Engineer: How does a minibinder grip a surface that mixes exposed loop backbone, which needs polar partners, with aromatic and aliphatic side chains, which favor burial? That is the problem at this site on a mammalian peptidoglycan-recognition protein.

The target sequence is: LFQDAEGMHKTPLAIDILQGTAGECPDIVPRSSWGAQDTDCSKLPGPAKYVVIIHTGGRNCNETEECQIALRYIQSYHIEKMKFCDIAYNFLVGEDGKAYEGVGWDTEGAHTYGYNDIGLGIAFMGLFTDNPPNDAALKAAQDLIQCSVDKGYLDPDYLLVGHSDVVNTLSPAQALYDQIKTCPHFKH

The starting binder, 68 residues long, is: MSLSKNEKLEYHAQSYSLALAAGGKKNLARLKADFKEMTPEEREEIKKLFPEEGGSAKMKEMLKDFFN

Modelled complex:
Amino acid sequence: LFQDAEGMHKTPLAIDILQGTAGECPDIVPRSSWGAQDTDCSKLPGPAKYVVIIHTGGRNCNETEECQIALRYIQSYHIEKMKFCDIAYNFLVGEDGKAYEGVGWDTEGAHTYGYNDIGLGIAFMGLFTDNPPNDAALKAAQDLIQCSVDKGYLDPDYLLVGHSDVVNTLSPAQALYDQIKTCPHFKH
Amino acid sequence: MSLSKNEKLEYHAQSYSLALAAGGKKNLARLKADFKEMTPEEREEIKKLFPEEGGSAKMKEMLKDFFN
């Protein structure tokens, strides 16, 4: 896809990551692989119309074991302390370059009032005030979004918003927000 | 074990902010009660997640009593 290193000054982010891997869903780390608790929660009623980009906060995880430890901790806190049915996010993305199954495509999230039944919440693992997610994480998110469209879980005309566009929150923080403003489906 | 105290604090604060964003009358009442049981460190970490810049004055006023 990207072969012209000199005349095409498409950044790796603009060309390789945003246009993504052609055709295929990325490998999504399933709930069983990171040790999720089993739950039975409300189903999403139909294809989502929104993608809500969120951050988890905390430390950025750049190794799979580290991301999995964080996922188990977050899920337990959401269930036990926040009284959510499950981890709040539909999917997460780590700076190890992997997408992680949260509640998945078929289950309502608990991330954004007014959007949980019409949107996929995708959380980047970490805090991105000063630095955006690395290229591997951005690519994983792009591939996941395209896969969601291709499989019919996300409306082809979906709108992408930052968490802070729809609720009062720092999430997804400024550097990540600046990146998503350049996405073709970003709602202006 | 592998998560430090500060990492846990940050995850807790972000999760609380997320629960506030989820809304709901019973949920907000419970979160307000939980906030009163938190340490000053936890409260401050949560408050940082609600920027002074941006958001309406009305929104800021609504959250003011919630965090006091």
């Amino acid at each position: 896809l990207f072969q012209d290193a000199e005349g095409m000054h498409k950044t790796p982010l603009a060309i390789d990551i945003l246009q993504g891997t052609a055709g295929e869903c990325p490998d999504i780390v399933p709930r069983s692989s990171w040790g999720a608790q089993d739950t039975d929660c409300s189903k999403l009623p139909g294809p989502a119309k929104y993608v809500v980009i969120i951050h988890t906060g905390g430390r950025n995880c750049n190794e799979t074991e580290e991301c999995q430890i964080a996922l188990r901790y977050i899920q337990s806190y959401h269930i036990e302390k926040m009284k959510f049915c499950d981890i709040a996010y539909n999917f997460l993305v780590g700076e190890d370059g992997k997408a992680y199954e949260g509640v998945g495509w078929d289950t309502e999230g608990a991330h954004t009032y007014g959007y949980n039944d019409i949107g996929l919440g995708i959380a980047f693992m970490g805090l991105f005030t000063d630095n955006p997610p690395n290229d591997a994480a951005l690519k994983a998110a792009q591939d996941l979004i395209q896969c969601s469209v291709d499989k019919g879980y996300l409306d082809p005309d979906y709108l992408l918003v930052g968490h802070s566009d729809v609720v009062n929150t720092l999430s997804p923080a400024q550097a990540l927000y600046d990146q998503i403003k350049t996405c073709p489906h970003f709602k202006h | 074990m592998s998560l430090s105290k500060n990492e846990k604090l940050e995850y807790h604060a972000q999760s609380y902010s997320l629960a506030l964003a989820a809304g709901g009358k019973k949920n907000l009442a419970r979160l307000k009660a939980d906030f009163k049981e938190m340490t000053p460190e936890e409260r401050e970490e949560i408050k940082k997640l609600f920027p002074e810049e941006g958001g309406s004055a009305k929104m800021k006023e609504m959250l003011k009593d919630f965090f006091n």

Analyst: The binder lays its first helix across that surface, with the later helices touching the edges. Every structure and outcome here is a computed prediction, with no laboratory measurement behind it. Each step mutates the running best; mutated residues are always the binder's, and the residues they touch are the target's.

Engineer: What about tryptophan in place of Glu7, which forms a salt bridge with target Arg59?

Analyst: Predicted affinity is much lower, and the binder has no reliable placement. A neutral indole probably cannot make up for the lost charge pairing.

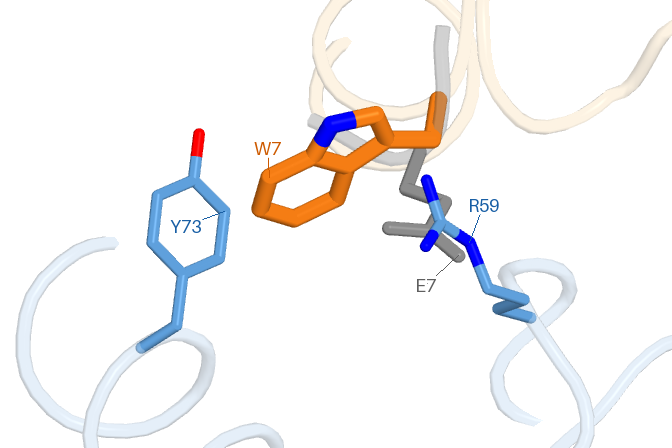
Tryptophan in place of Glu7 near target Arg59 and Tyr73, with the old side chain gray, the new one orange and target residues blue. Only one of the repeated predictions is pictured each time, with dashes for its possible hydrogen bonds; the text follows the consensus of the predictions, so the two can differ.

Engineer: Tyrosine in place of Leu18, with isoleucine in place of Ala22? The leucine sits against target Phe84, Ala88, Tyr89 and His111; the alanine grazes Phe84, Ala110 and Tyr113.

Analyst: The pair gives far lower predicted affinity and an uncertain pose. Enlarging residues one helical turn apart may overcrowd this face.

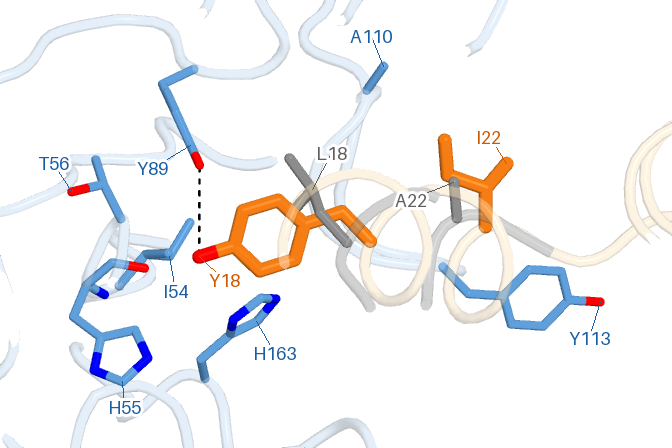
Tyrosine in place of Leu18 and isoleucine in place of Ala22, near target Tyr89 and Tyr113.

Engineer: Phenylalanine in place of Tyr11, which lies against target Gly57, Gly58, Ala70, Tyr73 and Ile74?

Analyst: Predicted affinity is lower. The ring leaves Gly58 and Ala70 and meets target Tyr77, while binder Gln14 loses its hydrogen bond to target His55. The hydroxyl seems to help position the ring and its helix.

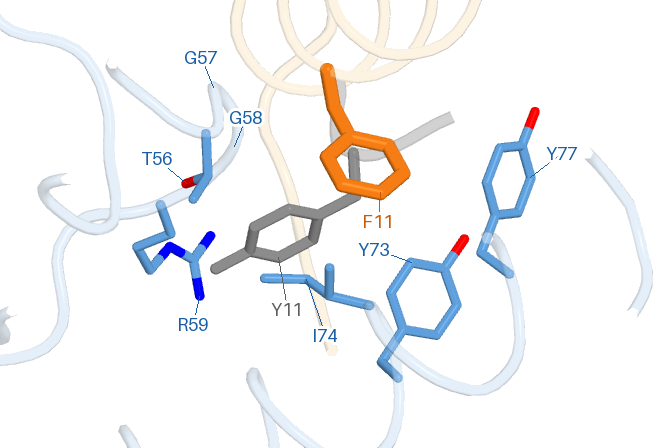
Phenylalanine in place of Tyr11, near target Gly57, Tyr73 and Tyr77.

Engineer: Take leucine in place of that same Tyr11, plus isoleucine in place of Arg30, which touches target Lys83 and hydrogen-bonds to the backbone of Lys81 and Met82.

Analyst: That lowers predicted affinity and leaves the contacts unresolved. Leucine may fill the ring's space poorly, though the mutations are not separated here.

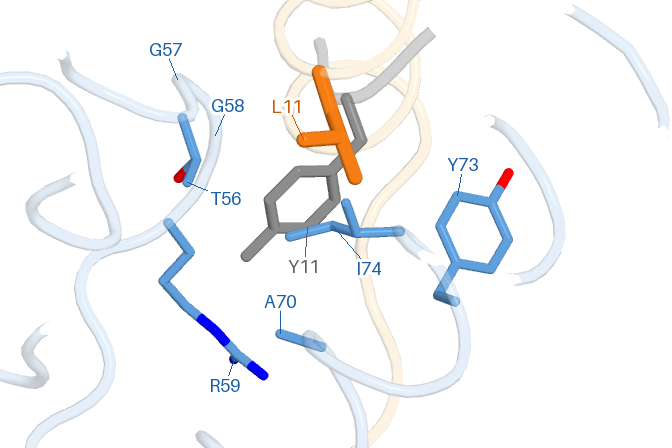
Leucine in place of Tyr11, near target Ala70, Tyr73 and Ile74.

Engineer: And glutamine in place of Tyr11, with isoleucine in place of His12? The histidine hydrogen-bonds to target Tyr73 and leans on Tyr77.

Analyst: Predicted affinity is much lower, with no dependable pose. Removing adjacent rings plausibly strips away much of the contact around Tyr73.

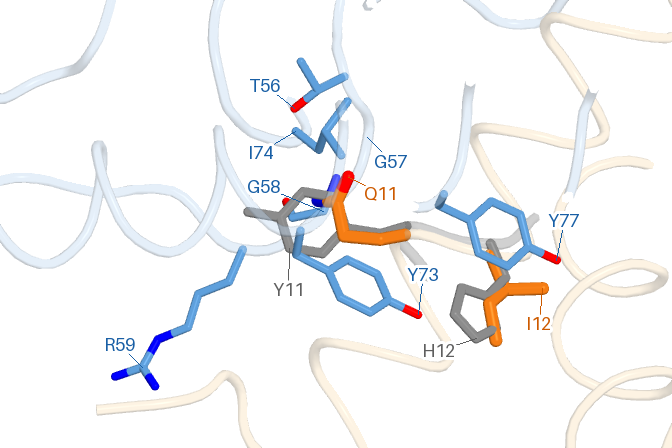
Glutamine in place of Tyr11 and isoleucine in place of His12, near target Tyr73 and Tyr77.

Engineer: How about tyrosine in place of Gly23, which just brushes target Tyr113, and alanine in place of Arg30, beside target Lys83?

Analyst: The result is lower predicted affinity, and the placement is unclear. Alanine cannot make arginine's side-chain hydrogen bonds, and tyrosine may lack room; either could matter.

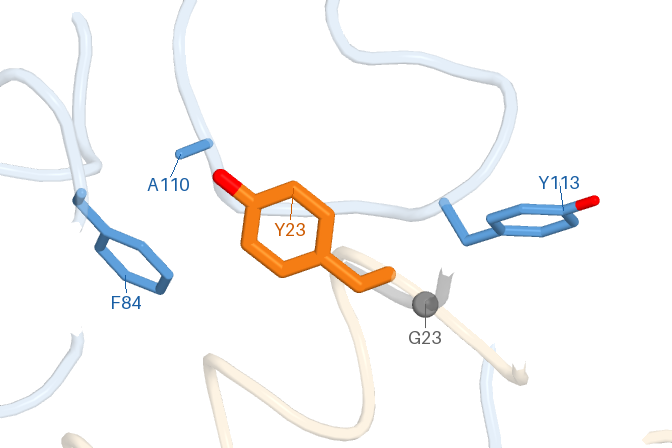
Tyrosine in place of Gly23, near target Phe84, Ala110 and Tyr113.

Engineer: Tryptophan in place of Lys8, which rests on target Tyr73, and isoleucine in place of Leu49, whose backbone hydrogen-bonds to that of target Leu170?

Analyst: Much lower predicted affinity follows, without a trustworthy structure to explain it. The indole's bulk or isoleucine's branching near the backbone might be responsible. The starting design remains the running best.

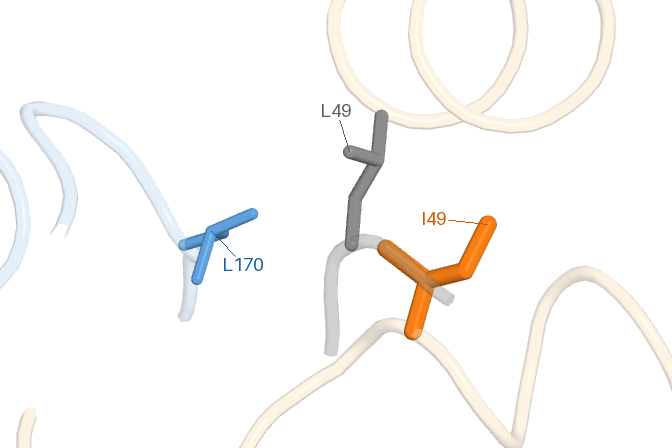
Isoleucine in place of Leu49, near target Leu170.

Engineer: Consider glutamine in place of His12, beside target Tyr73 and Tyr77, with valine in place of Ala19, which touches target Met82 and Phe84.

Analyst: Predicted affinity is much higher, and both mutations enter the running best. Gln12 keeps the Tyr73 hydrogen bond and Tyr77 contact, and Val19 keeps alanine's partners. The binder's N-terminus reaches target Arg59 and Glu65, while its Leu49 and Phe50 let go of target Leu170 and Asn168. The helix may sit better, but neither mutation can take the credit alone.

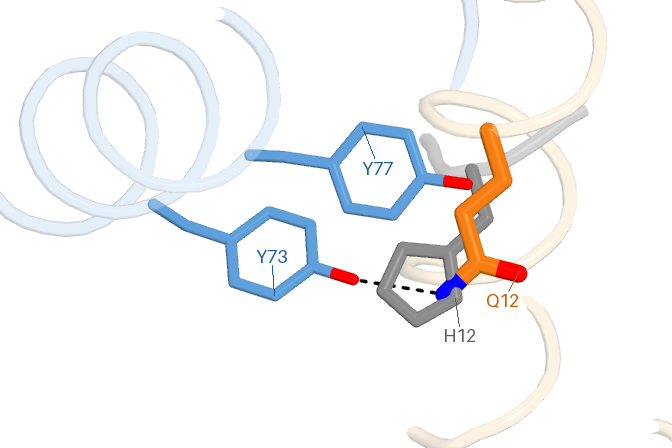
Glutamine in place of His12, near target Tyr73 and Tyr77.

Engineer: Tyrosine in place of Glu10, with leucine in place of Met59? The glutamate touches target Gly57 and hydrogen-bonds to the Gly58 backbone; the methionine contacts target Asn168.

Analyst: This step has far lower predicted affinity. Tyr10 touches Gly58 without the hydrogen bond, Leu59 hardly reaches Asn168, and the new N-terminal contacts vanish. Losses at both sites may contribute.

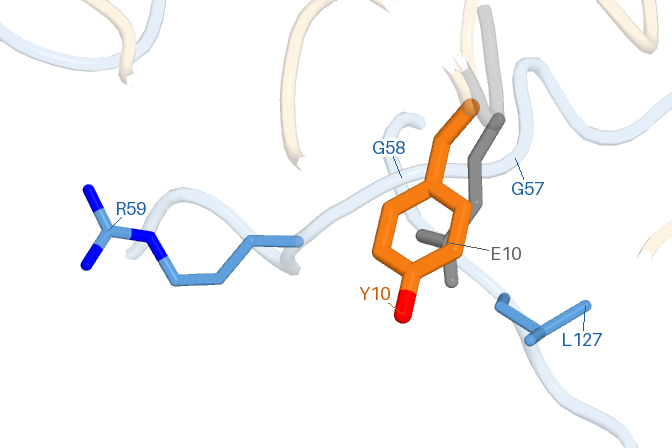
Tyrosine in place of Glu10, near target Gly57 and Gly58.

Engineer: Serine in place of Leu18, now against target Phe84, Tyr89 and His111, and leucine in place of Ala21, against target Val167?

Analyst: Predicted affinity comes out much lower, and no pose is convincing. Serine probably underfills a hydrophobic space, while leucine could crowd Val167.

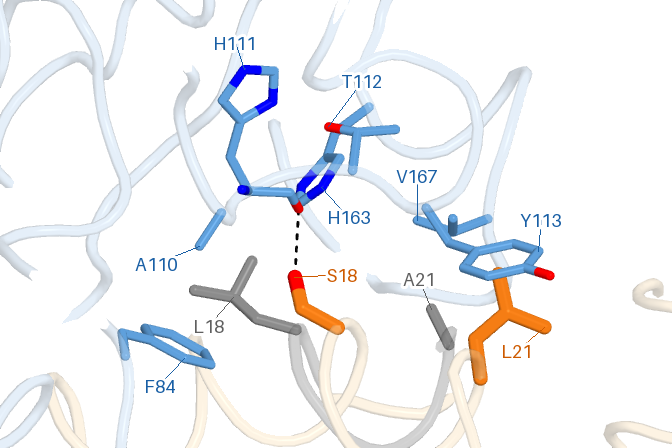
Serine in place of Leu18 and leucine in place of Ala21, near target His111 and Val167.

Engineer: What of glutamine in place of Glu53, which has no consistent contact with the target?

Analyst: Predicted affinity is higher, so Gln53 joins the running best. Its backbone hydrogen-bonds to target His55 and its side chain to the Gly58 backbone. Binder Gln14 gains a bond to target Tyr89, although the N-terminus releases Arg59 and Glu65. A neutral amide, able to donate hydrogen bonds, likely suits this loop better than a carboxylate.

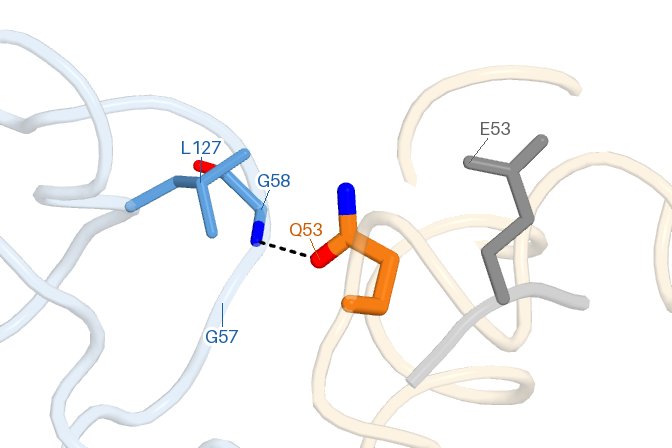
Glutamine in place of Glu53 near target Gly57 and Gly58, with the old binder laid onto the new pose.

Engineer: Lysine in place of Tyr11 and alanine in place of Leu18? The ring spans target Gly57, Gly58 and the helix bearing Tyr73; the leucine now meets Ala88, Tyr89 and His111.

Analyst: Together they give much lower predicted affinity and no settled pose. Lost hydrophobic surface and a poorly accommodated charge are plausible causes.

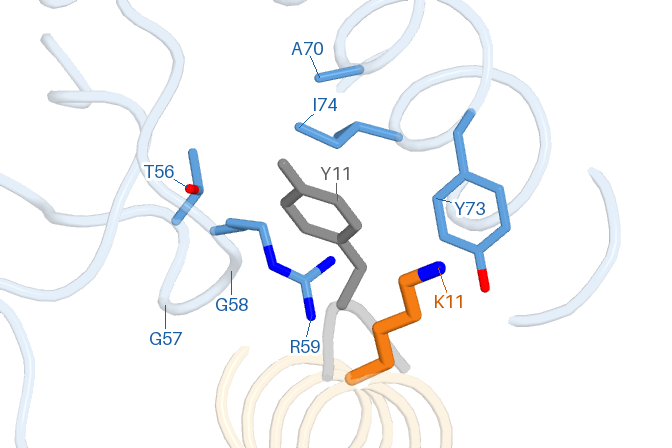
Lysine in place of Tyr11, near target Gly57, Ala70 and Tyr73.

Engineer: Leucine in place of Gln14, which lies along target Thr56 and Gly57 and hydrogen-bonds to Tyr89 and the His55 backbone?

Analyst: Predicted affinity is far lower. Leucine still touches His55, Thr56 and Gly57, but makes neither hydrogen bond. Filling the space is apparently insufficient when the surrounding polar groups need partners.

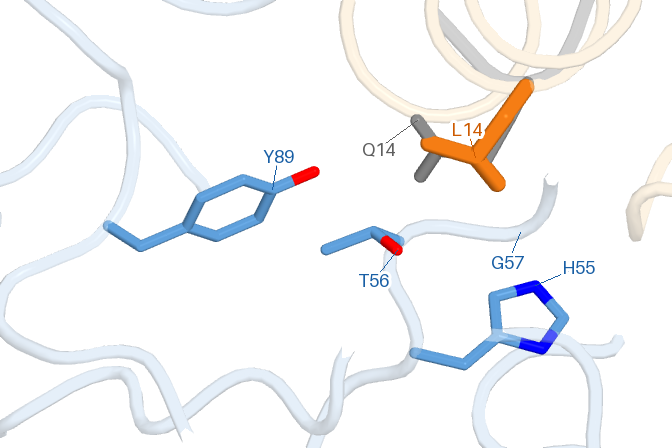
Leucine in place of Gln14, near target His55 and Tyr89.

Engineer: Then glycine in place of that Gln14, with leucine in place of Val19, beside target Met82 and Phe84?

Analyst: Here predicted affinity is lower. Gly14 only skims target Thr56, while Leu19 keeps valine's partners. The missing amide is the likelier cause, and glycine may also loosen the helix.

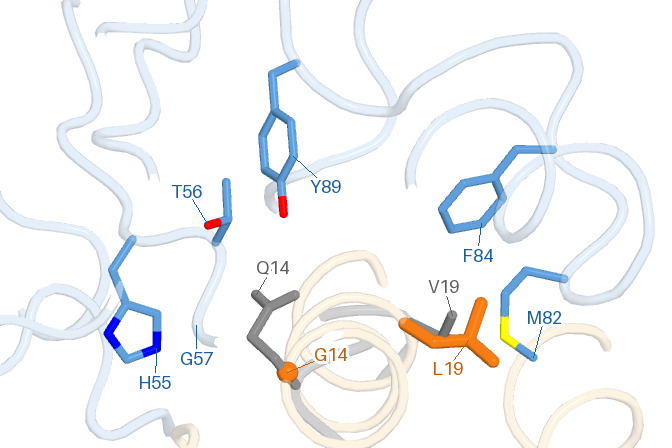
Glycine in place of Gln14 and leucine in place of Val19, near target Thr56, Met82 and Phe84.

Engineer: Tyrosine in place of Leu18, by target Tyr89, with tryptophan in place of Gly54, whose backbone hydrogen-bonds to target Thr169 and Leu170?

Analyst: Predicted affinity ends up lower. Tyr18 adds contact with target Phe84 and His163 and a hydrogen bond to Tyr89. However, Trp54 trades the loop's bonds for contact with target Asn168, and binder Gln14 loses its His55 bond. Those losses may outweigh the gains.

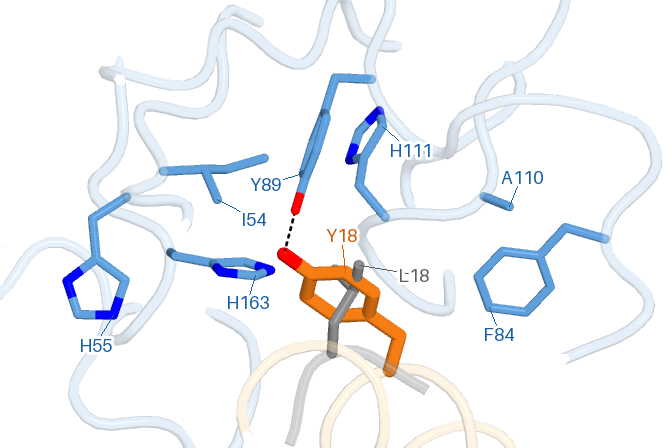
Tyrosine in place of Leu18, near target Phe84, Tyr89 and His163.

Engineer: Arginine in place of Lys8, on target Tyr73, and valine in place of Leu18, among target Ala88, Tyr89 and His111?

Analyst: Predicted affinity is about the same, and neither is kept. Arg8 still rests on Tyr73, and Val18 retains Tyr89 and His111. Conserving each residue's chemical character seems sufficient here.

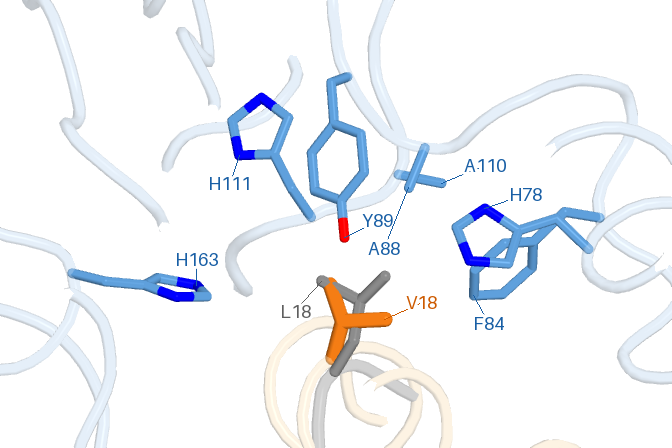
Valine in place of Leu18, near target Ala88, Tyr89 and His111.

Engineer: Valine in place of Ser17, which makes only glancing contact with target Thr169?

Analyst: Predicted affinity hardly moves, so serine stays. Valine's contact is just as marginal, suggesting that this position contributes little.

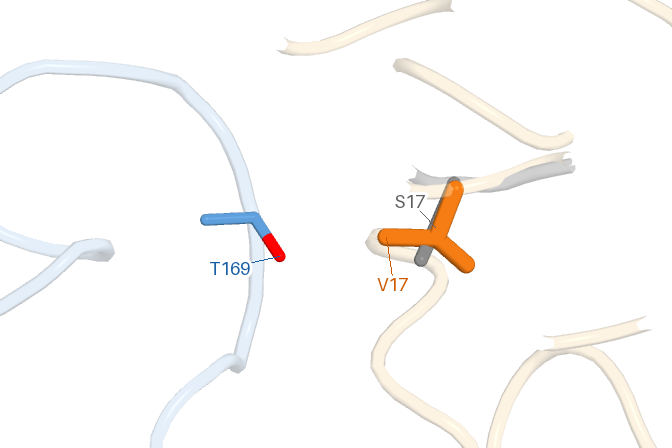
Valine in place of Ser17, near target Thr169.

Engineer: Alanine in place of Val19, against target Met82 and Phe84, with isoleucine in place of Arg30, which now touches only target Lys83?

Analyst: This gives higher predicted affinity and becomes the running best. Ala19 scarcely reaches its partners, but Ile30 covers Met82 as well as Lys83. Binder Tyr16 also gains Met82, while binder Ser15 loses its hydrogen bond to target His78. Better burial of Met82 may explain the gain, though neither mutation is isolated.

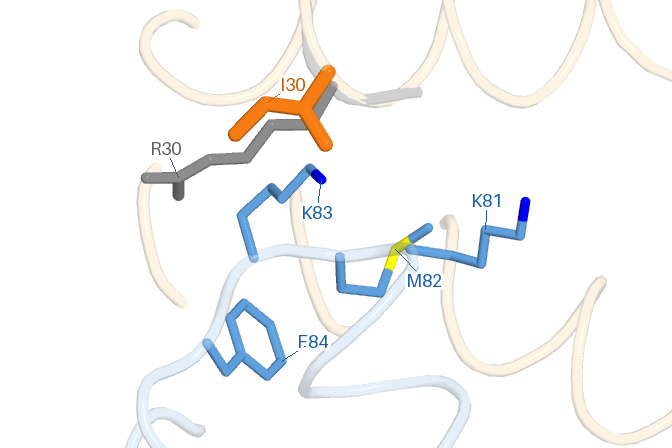
Isoleucine in place of Arg30, near target Met82 and Lys83.

Engineer: Which design is best overall?

Analyst: That one, with predicted affinity much higher than the start's. It carries Gln12, Ile30 and Gln53, with position 19 back at alanine.

Its sequence is: MSLSKNEKLEYQAQSYSLALAAGGKKNLAILKADFKEMTPEEREEIKKLFPEQGGSAKMKEMLKDFFN

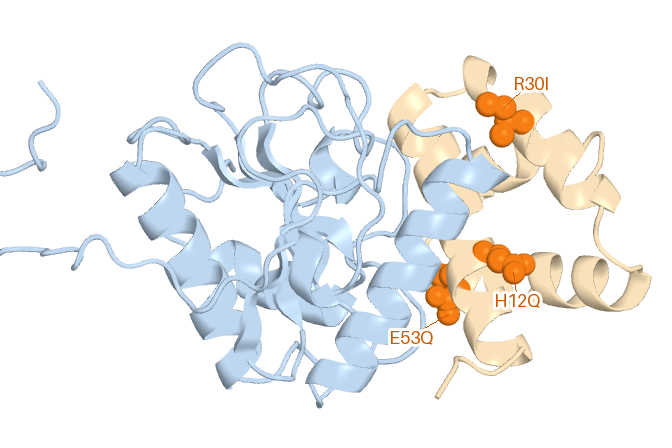
The final complex, with the target pale blue, the binder pale orange and side chains that differ from the start as orange spheres.

Engineer: What does this target want from a binder?

Analyst: The predictions favor a first helix with Glu7 paired to target Arg59, Tyr11 complete with its hydroxyl, and Gln14 bridging target His55 and Tyr89. They also prefer a neutral amide to an acid at binder position 53. Single mutations support each of these choices.

Paired mutations suggest, less firmly, glutamine at binder position 12, a medium aliphatic side chain at 18, and hydrophobic cover for target Met82 from position 30. They also favor keeping the binder's Glu10, Gly54 and small residues at 21 to 23. Above all, the predictions argue against trading a well-placed polar partner for hydrophobic bulk along the target loop from Thr56 to Arg59.